Q: The target is a BLUF domain-containing protein, possibly just one domain of it. The site lies across several strands and a helix near the C-terminus, and the binder is a nanobody.

Target sequence: MPHTLCYVSSAKSSLTDLDIDHLFRVNKRNNTKYGISGILVYNYGNFLQILEGDKQTIYFLFEKISQDSRHNNIIKLIDASTDEHIFEGYDSGFVIVENSKKLNQLKKYLDWVKEAELNTVDKIINIVENFIVKK

Starting nanobody: EVQLVESGGGLVQPGGSLRLSCAASGFTFSDYIMSWVRQAPGKGLEWVSYIFPDGDLINYADSVKGRFTISRDNSKNTLYLQMNSLRAEDTASYYCARFILGEVRYDVWGQGTLVTVSS

In silico complex, binder last:
Amino acid sequence: MPHTLCYVSSAKSSLTDLDIDHLFRVNKRNNTKYGISGILVYNYGNFLQILEGDKQTIYFLFEKISQDSRHNNIIKLIDASTDEHIFEGYDSGFVIVENSKKLNQLKKYLDWVKEAELNTVDKIINIVENFIVKK
Amino acid sequence: EVQLVESGGGLVQPGGSLRLSCAASGFTFSDYIMSWVRQAPGKGLEWVSYIFPDGDLINYADSVKGRFTISRDNSKNTLYLQMNSLRAEDTASYYCARFILGEVRYDVWGQGTLVTVSS
Repeated sequence: MPHTLCYVSSAKSSLTDLDIDHLFRVNKRNNTKYGISGILVYNYGNFLQILEGDKQTIYFLFEKISQDSRHNNIIKLIDASTDEHIFEGYDSGFVIVENSKKLNQLKKYLDWVKEAELNTVDKIINIVENFIVKK
Repeated sequence: EVQLVESGGGLVQPGGSLRLSCAASGFTFSDYIMSWVRQAPGKGLEWVSYIFPDGDLINYADSVKGRFTISRDNSKNTLYLQMNSLRAEDTASYYCARFILGEVRYDVWGQGTLVTVSS
């Protein structure tokens, strides 16, 4: 059953750049292994993650994410069945966005999607834009 | 300066209803995500609901879904919380707060309004 889950959280302040890089690699590997498309954005010490895929698989992954001590203040923003997956065709299907170049690429992709898409896409775009400009 | 002022709290019987208001001033209210957060006596803070600037994304804590409705009137710089089917467990001080998504934190808080649900 197609599903989308989106959350924000704060990275633990004690994490080193190497810890964060390792988290990125494991996250991408696991999401790819389980057929999950989406993004993980890291900006100003905070995470925004969007998971698109099978509902039960997403809930399994989110339970593990929720127990992960490397972040706190986890807030779900979307948890709903969806007709469309926005990120399935974006790059490799699941993308880590951790620097300004990748943030700019994401902004351009979302602008393109906004020109073409309906209400569900508008919510995701609104969330990402607010996260990036810290609103 | 930047202020949030809650009103509408009070004593109500279980099953009753109340409508909370939060008047905002000193900032462009229509640009910000707004939240209701509550604190039961002797307990920690519990997020209740948020609403995005143009009202297009709304969410609720599981404990209040179907009973509470958040809304905003950007022309009046006011945030609302309609609370129906109130339970004893809803007894708390209710705070209006401005949420900064990109910092994952509440940066401006009201002083709160007390809701007591008691027979």

How should I read the positions and results?

A: Numbering runs sequentially along each chain, with no antibody scheme. Every structure here is a model, and every statement about binding is a prediction drawn from the modeled interface, not a measurement. Each variant is compared with its parent, the best design so far.

Q: In the binder's CDR3, V104 packs against the target's V8, S9 and N46. What does V104->L do?

A: Binding is predicted to stay about the same. Leucine reaches the same three residues, so the spot seems to accept either aliphatic side chain. The parent stays.

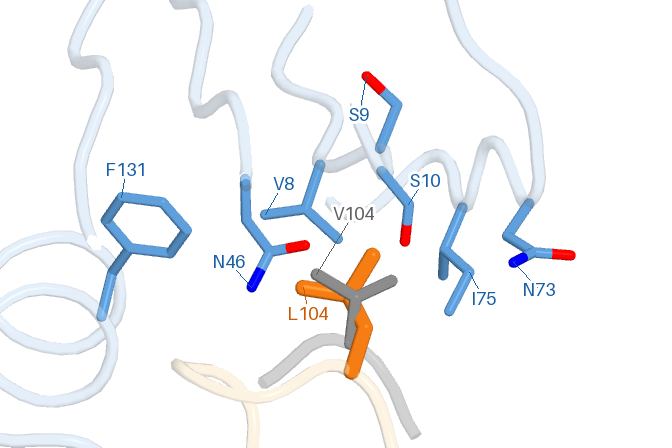
V104->L near target V8, S9 and N46, with the old side chain gray, the new one orange and target residues blue. Dashes in these pictures mark polar contacts in a single prediction; only those that persist from model to model count as bonds in the text.

Q: Nearby, the backbone of G102 hydrogen-bonds to target N46. What about G102->I?

A: This swap is predicted to diminish binding and is dropped. No reliable pose emerges, but a bulky, branched side chain may crowd this part of the loop.

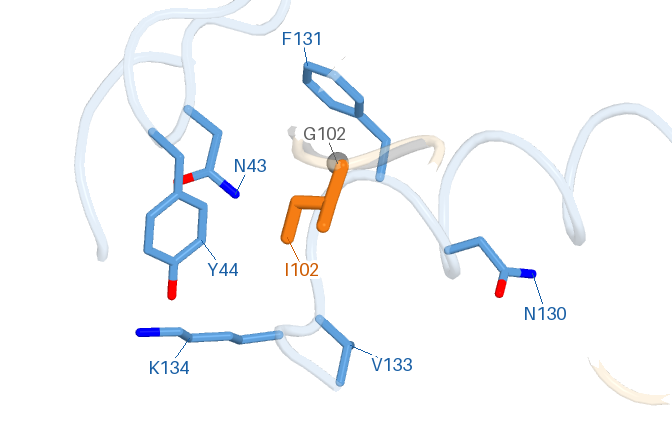
G102->I near target Y44, F131 and K134.

Q: Binder Y50, in CDR2, rests on target L77, while L101, in CDR3, touches V8, L77, I127, N130 and F131. How does Y50->F with L101->Y fare?

A: The variant is expected to be a much weaker binder, and its placement is uncertain. Tyrosine may fit poorly in leucine's largely hydrophobic niche, though the two swaps cannot be judged separately. Neither is kept.

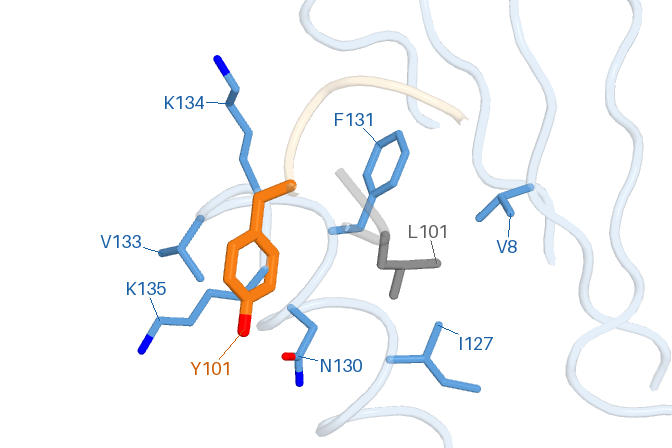
L101->Y laid onto the parent's pose, near target V8, I127 and F131.

Q: Back at V104, against target V8, S9 and N46, what happens with V104->Y?

A: It is predicted to destabilize the complex greatly, leaving no trustworthy pose. Since leucine is tolerated, the aromatic ring is probably too large. Valine stays.

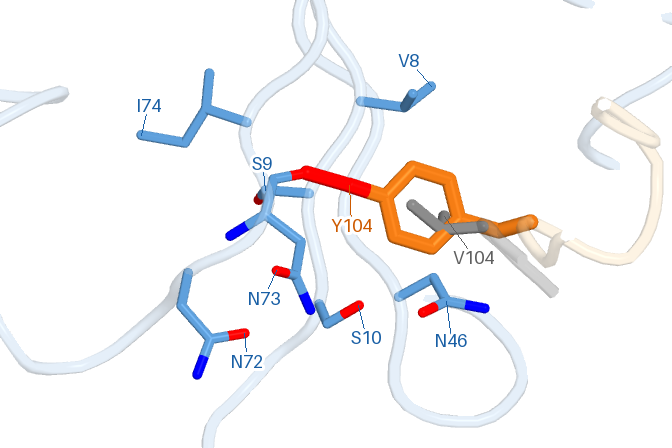
V104->Y near target V8, S9 and N46.

Q: D31, in CDR1, forms a salt bridge with target K135, and Y50 lies on L77. What about D31->E with Y50->L?

A: Together they are predicted to boost binding, and this becomes the parent. E31 has no steady partner, and L50 sits against target I75. Binder D54 and D56 gain salt bridges to K123, and N59 meets K76, while L101 loses N130 and F131, and G102 its bond to N46. The smaller leucine may let CDR2 settle differently, but neither swap can be credited alone.

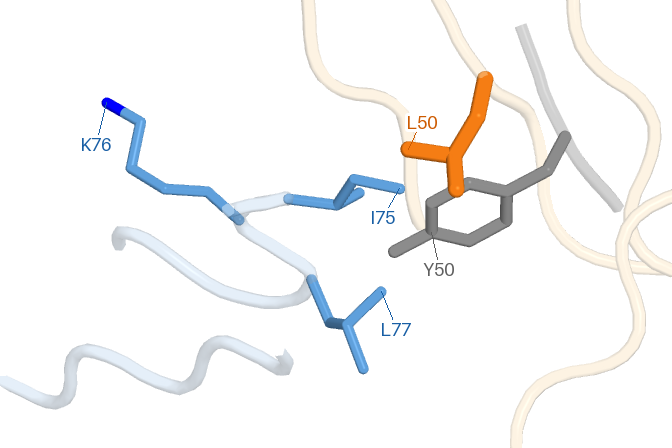
Y50->L near target I75, K76 and L77.

Q: In CDR2, G55 has no steady contact, while D56 packs against target K123 and pairs with its charge. What do G55->S and D56->G do?

A: The variant is predicted to bind about as well, so the parent stands. S55 finds no lasting partner, G56 only grazes K123, and D54 loses its salt bridge too. Those charge pairs seem dispensable, or are offset by new packing, such as binder L57 on target L77.

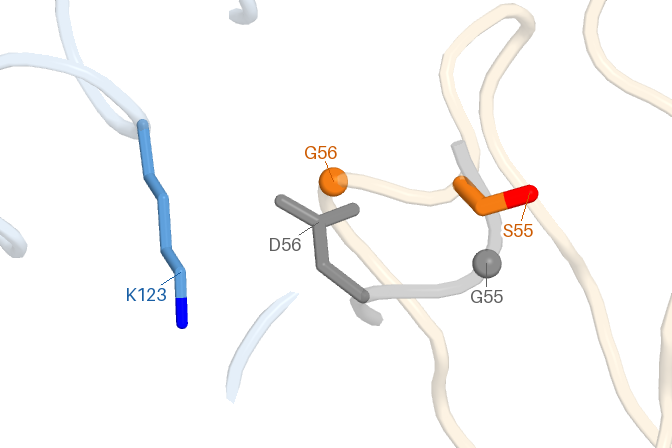
G55->S and D56->G near target K123.

Q: L57, also in CDR2, lies against target I78 and K123. What about L57->V?

A: The prediction is that it binds better, and valine is carried forward. V57 touches L77, K123 and I127. Binder L50 reaches L77, and F52 and D56 engage N126, although both salt bridges to K123 go. The shorter side chain probably seats the loop more snugly between strand and helix.

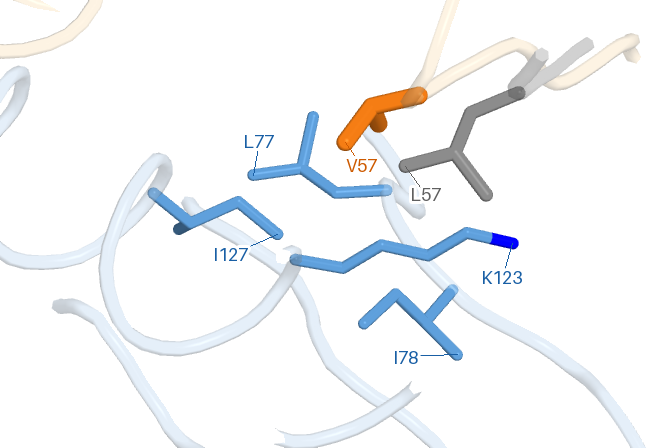
L57->V near target L77, I78, K123 and I127.

Q: Binder N59, in CDR2, hydrogen-bonds to the backbone of target K76 and touches L77. How does N59->Y fare?

A: Tyrosine is predicted to diminish binding sharply and is discarded. It still touches L77, but the hydrogen bond is gone and binder V57 loses I127, even as E31 gains a salt bridge to K135. A small amide likely suits the exposed backbone of this strand better than a ring does.

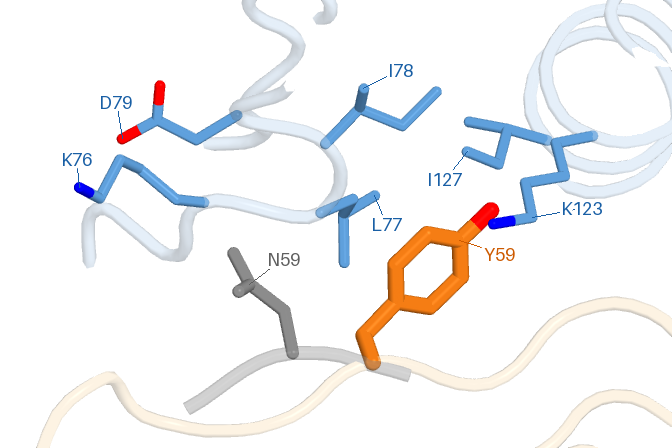
N59->Y near target K76, L77 and I127.

Q: F99, in CDR3, packs against target I75. What does F99->Y change?

A: It is predicted to leave binding essentially unchanged. The ring still meets I75, and the hydroxyl seems to add nothing. The parent keeps phenylalanine.

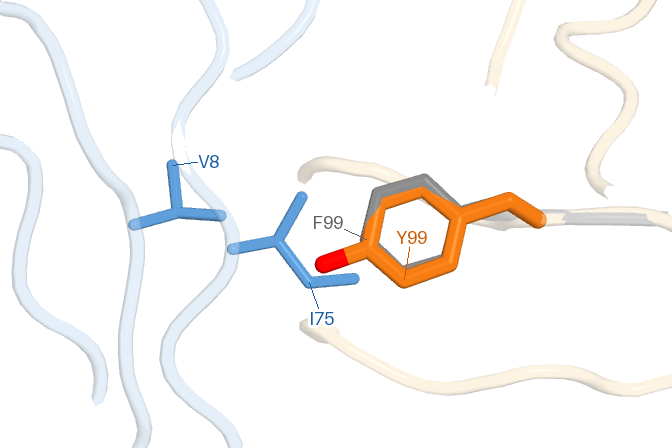
F99->Y near target V8 and I75.

Q: Y106, in the same loop, only brushes target I75. What about Y106->F?

A: This swap is predicted to stabilize the complex and joins the parent. F106 now packs against I75. Removing the hydroxyl plausibly lets the ring lie closer to that nonpolar side chain.

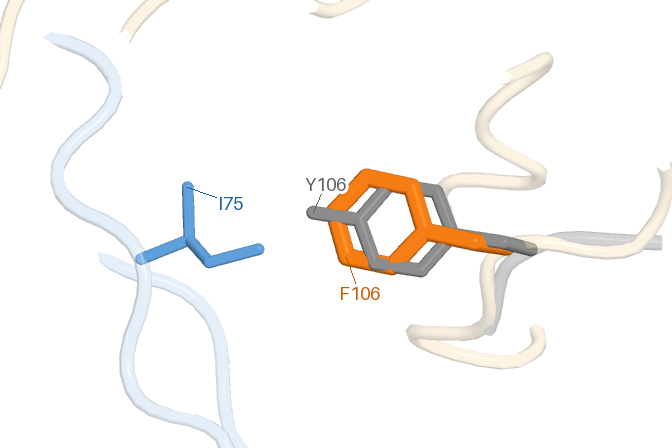
Y106->F beside target I75.

Q: In this parent, the backbone of G102 again bonds to target N46. What happens with G102->S?

A: A stronger binder is expected, and it becomes the parent. Serine retains the bond to N46. Binder F52 gains N130 and D54 hydrogen-bonds to N126, while CDR3 gives up contacts with K134 and K135. Serine may steady the loop without the crowding suspected for isoleucine.

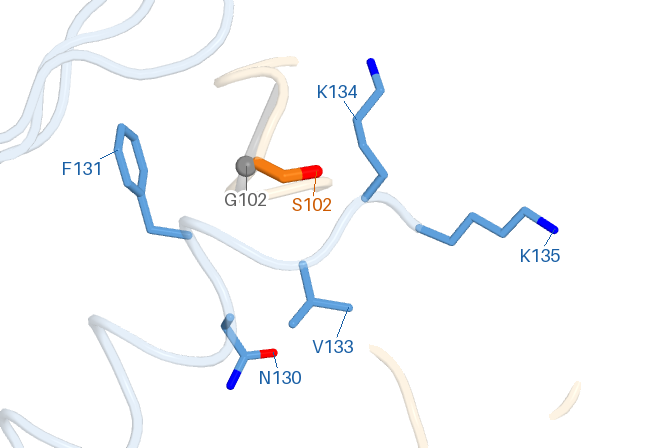
G102->S near target N130, F131, K134 and K135.

Q: V104 still sits on target V8, S9 and N46. What about V104->G?

A: That variant is predicted to bind far worse and is set aside. Glycine scarcely reaches S10 and N46, and a new contact between binder F99 and V8 does not appear to compensate. Taken with the leucine and tyrosine results, this suggests a space needing a medium-sized filler.

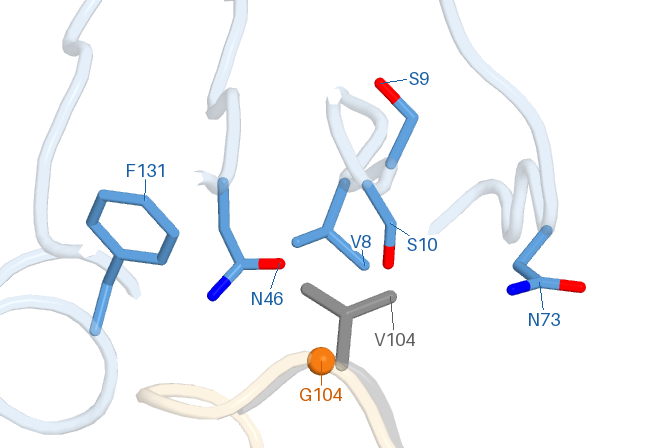
V104->G near target V8, S9, S10 and N46.

Q: N59 now packs against target K76 and L77, and still bonds to the K76 backbone. What does N59->M do?

A: It is predicted to destabilize the complex severely, so asparagine stays. Methionine preserves the packing but not the hydrogen bond. In the binder's framework, W47 loses I75 and D62 loses a salt bridge to K76. Both replacements at 59 forfeit the backbone bond, which points to its importance.

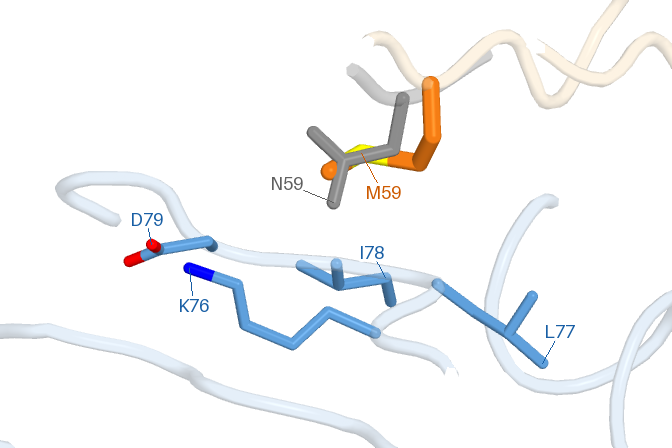
N59->M near target K76, L77 and D79.

Q: F52, in CDR2, lies on the target helix at N126, I127 and N130. How about F52->W?

A: Expect a much weaker binder, which is not carried forward. Tryptophan hydrogen-bonds to the L77 backbone and touches I78, K123 and I127, leaving N126 and N130. Binder D54 loses N126, V57 loses I127, and the N59 bond moves from K76 to L77. The larger ring seems to push CDR2 out of position.

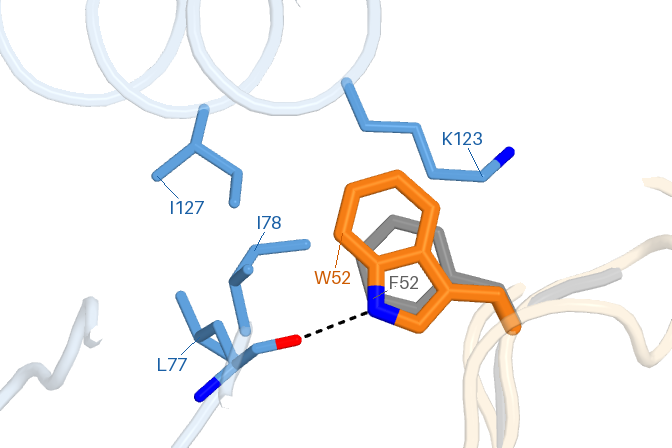
F52->W near target L77, I78, K123 and I127, with the old binder laid onto the new pose.

Q: V57 touches target L77, K123 and I127, and the S102 backbone bonds to N46. What about V57->Y with S102->F?

A: The pair is predicted to diminish binding greatly, and the parent holds. Y57 trades I127 for I78 and a hydrogen bond to the D79 backbone. F102 meets Y44, I132, V133 and K134 but loses the N46 bond. Binder L50 comes off L77, and F52 off N126 and N130. Either ring, or both, may displace the existing packing.

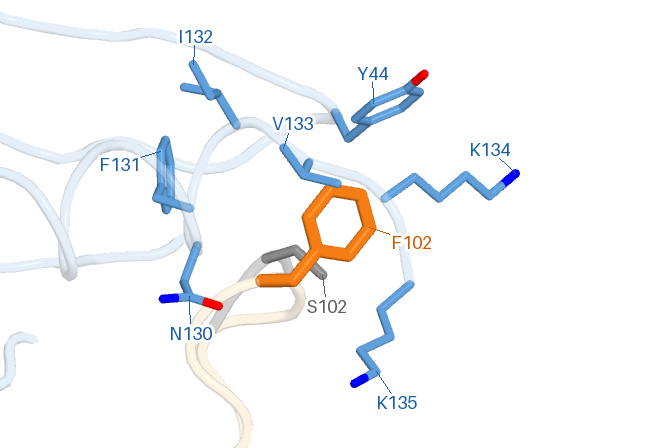
S102->F near target Y44, I132, V133 and K134.

Q: What does S102->P do at that same point of contact with target N46?

A: Proline is predicted to bind far worse, so serine remains. The N46 bond survives, and P102 adds packing on Y44 and F131. However, binder W47, L50 and F52 lose I75, L77 and N126, respectively. A constrained backbone may tilt the whole binder.

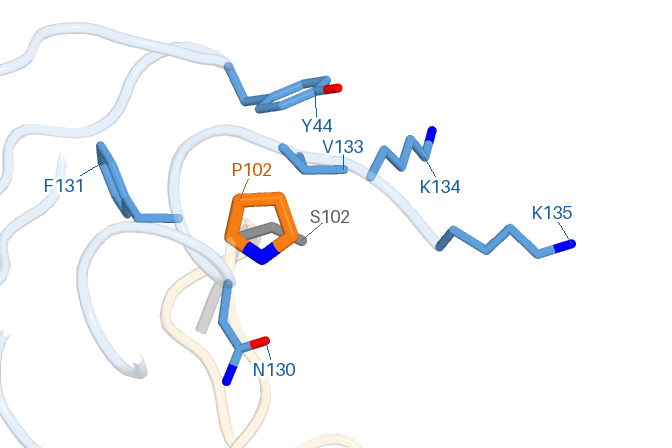
S102->P near target Y44 and F131.

Q: And V57->L, where valine contacts target L77, K123 and I127?

A: Restoring leucine is predicted to destabilize the complex substantially, and valine is retained. L57 keeps all three contacts and adds I78, yet binder F52 loses N126 and N130, and D54 its bond to N126. The extra length probably levers its neighbors off the helix, consistent with the earlier swap in the opposite direction.

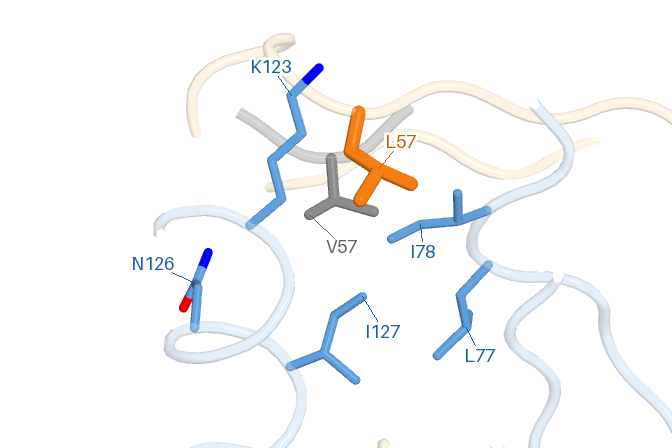
V57->L near target L77, I78, N126 and I127.

Q: Which design comes out best overall?

A: The one carrying D31->E, Y50->L, L57->V, G102->S and Y106->F. It is predicted to bind far better than the starting nanobody, and its interface is modeled with confidence.

Final sequence: EVQLVESGGGLVQPGGSLRLSCAASGFTFSEYIMSWVRQAPGKGLEWVSLIFPDGDVINYADSVKGRFTISRDNSKNTLYLQMNSLRAEDTASYYCARFILSEVRFDVWGQGTLVTVSS

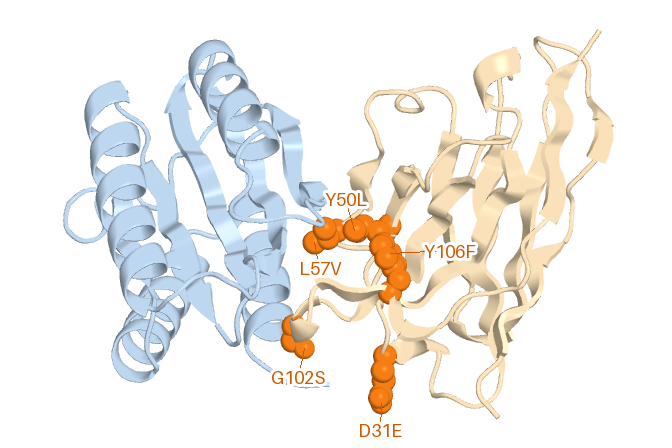
The final complex, with the target pale blue, the binder pale orange and side chains that differ from the start as orange spheres.

Q: What does this target want from a binder?

A: The predictions favor close nonpolar packing on target V8, I75, L77, I127 and F131. Binder W47, F99 and F106 surround I75, with phenylalanine preferred over tyrosine at 106 and either accepted at 99. L50 covers L77, and L101 spans strands and helix, though neither position is tested alone. Size matters: valine at 57, phenylalanine at 52, and valine or leucine at 104.

They also favor small polar residues at two anchors: asparagine at 59, bonding to the target's K76 backbone, and serine at 102, whose backbone bonds to N46. Salt bridges to target K123 and K135 appear optional.

The models argue against bulk or proline at 102, tryptophan at 52, leucine at 57, tyrosine or glycine at 104, and giving up the hydrogen bond at 59. A larger side chain can gain contacts of its own while costing its neighbors theirs.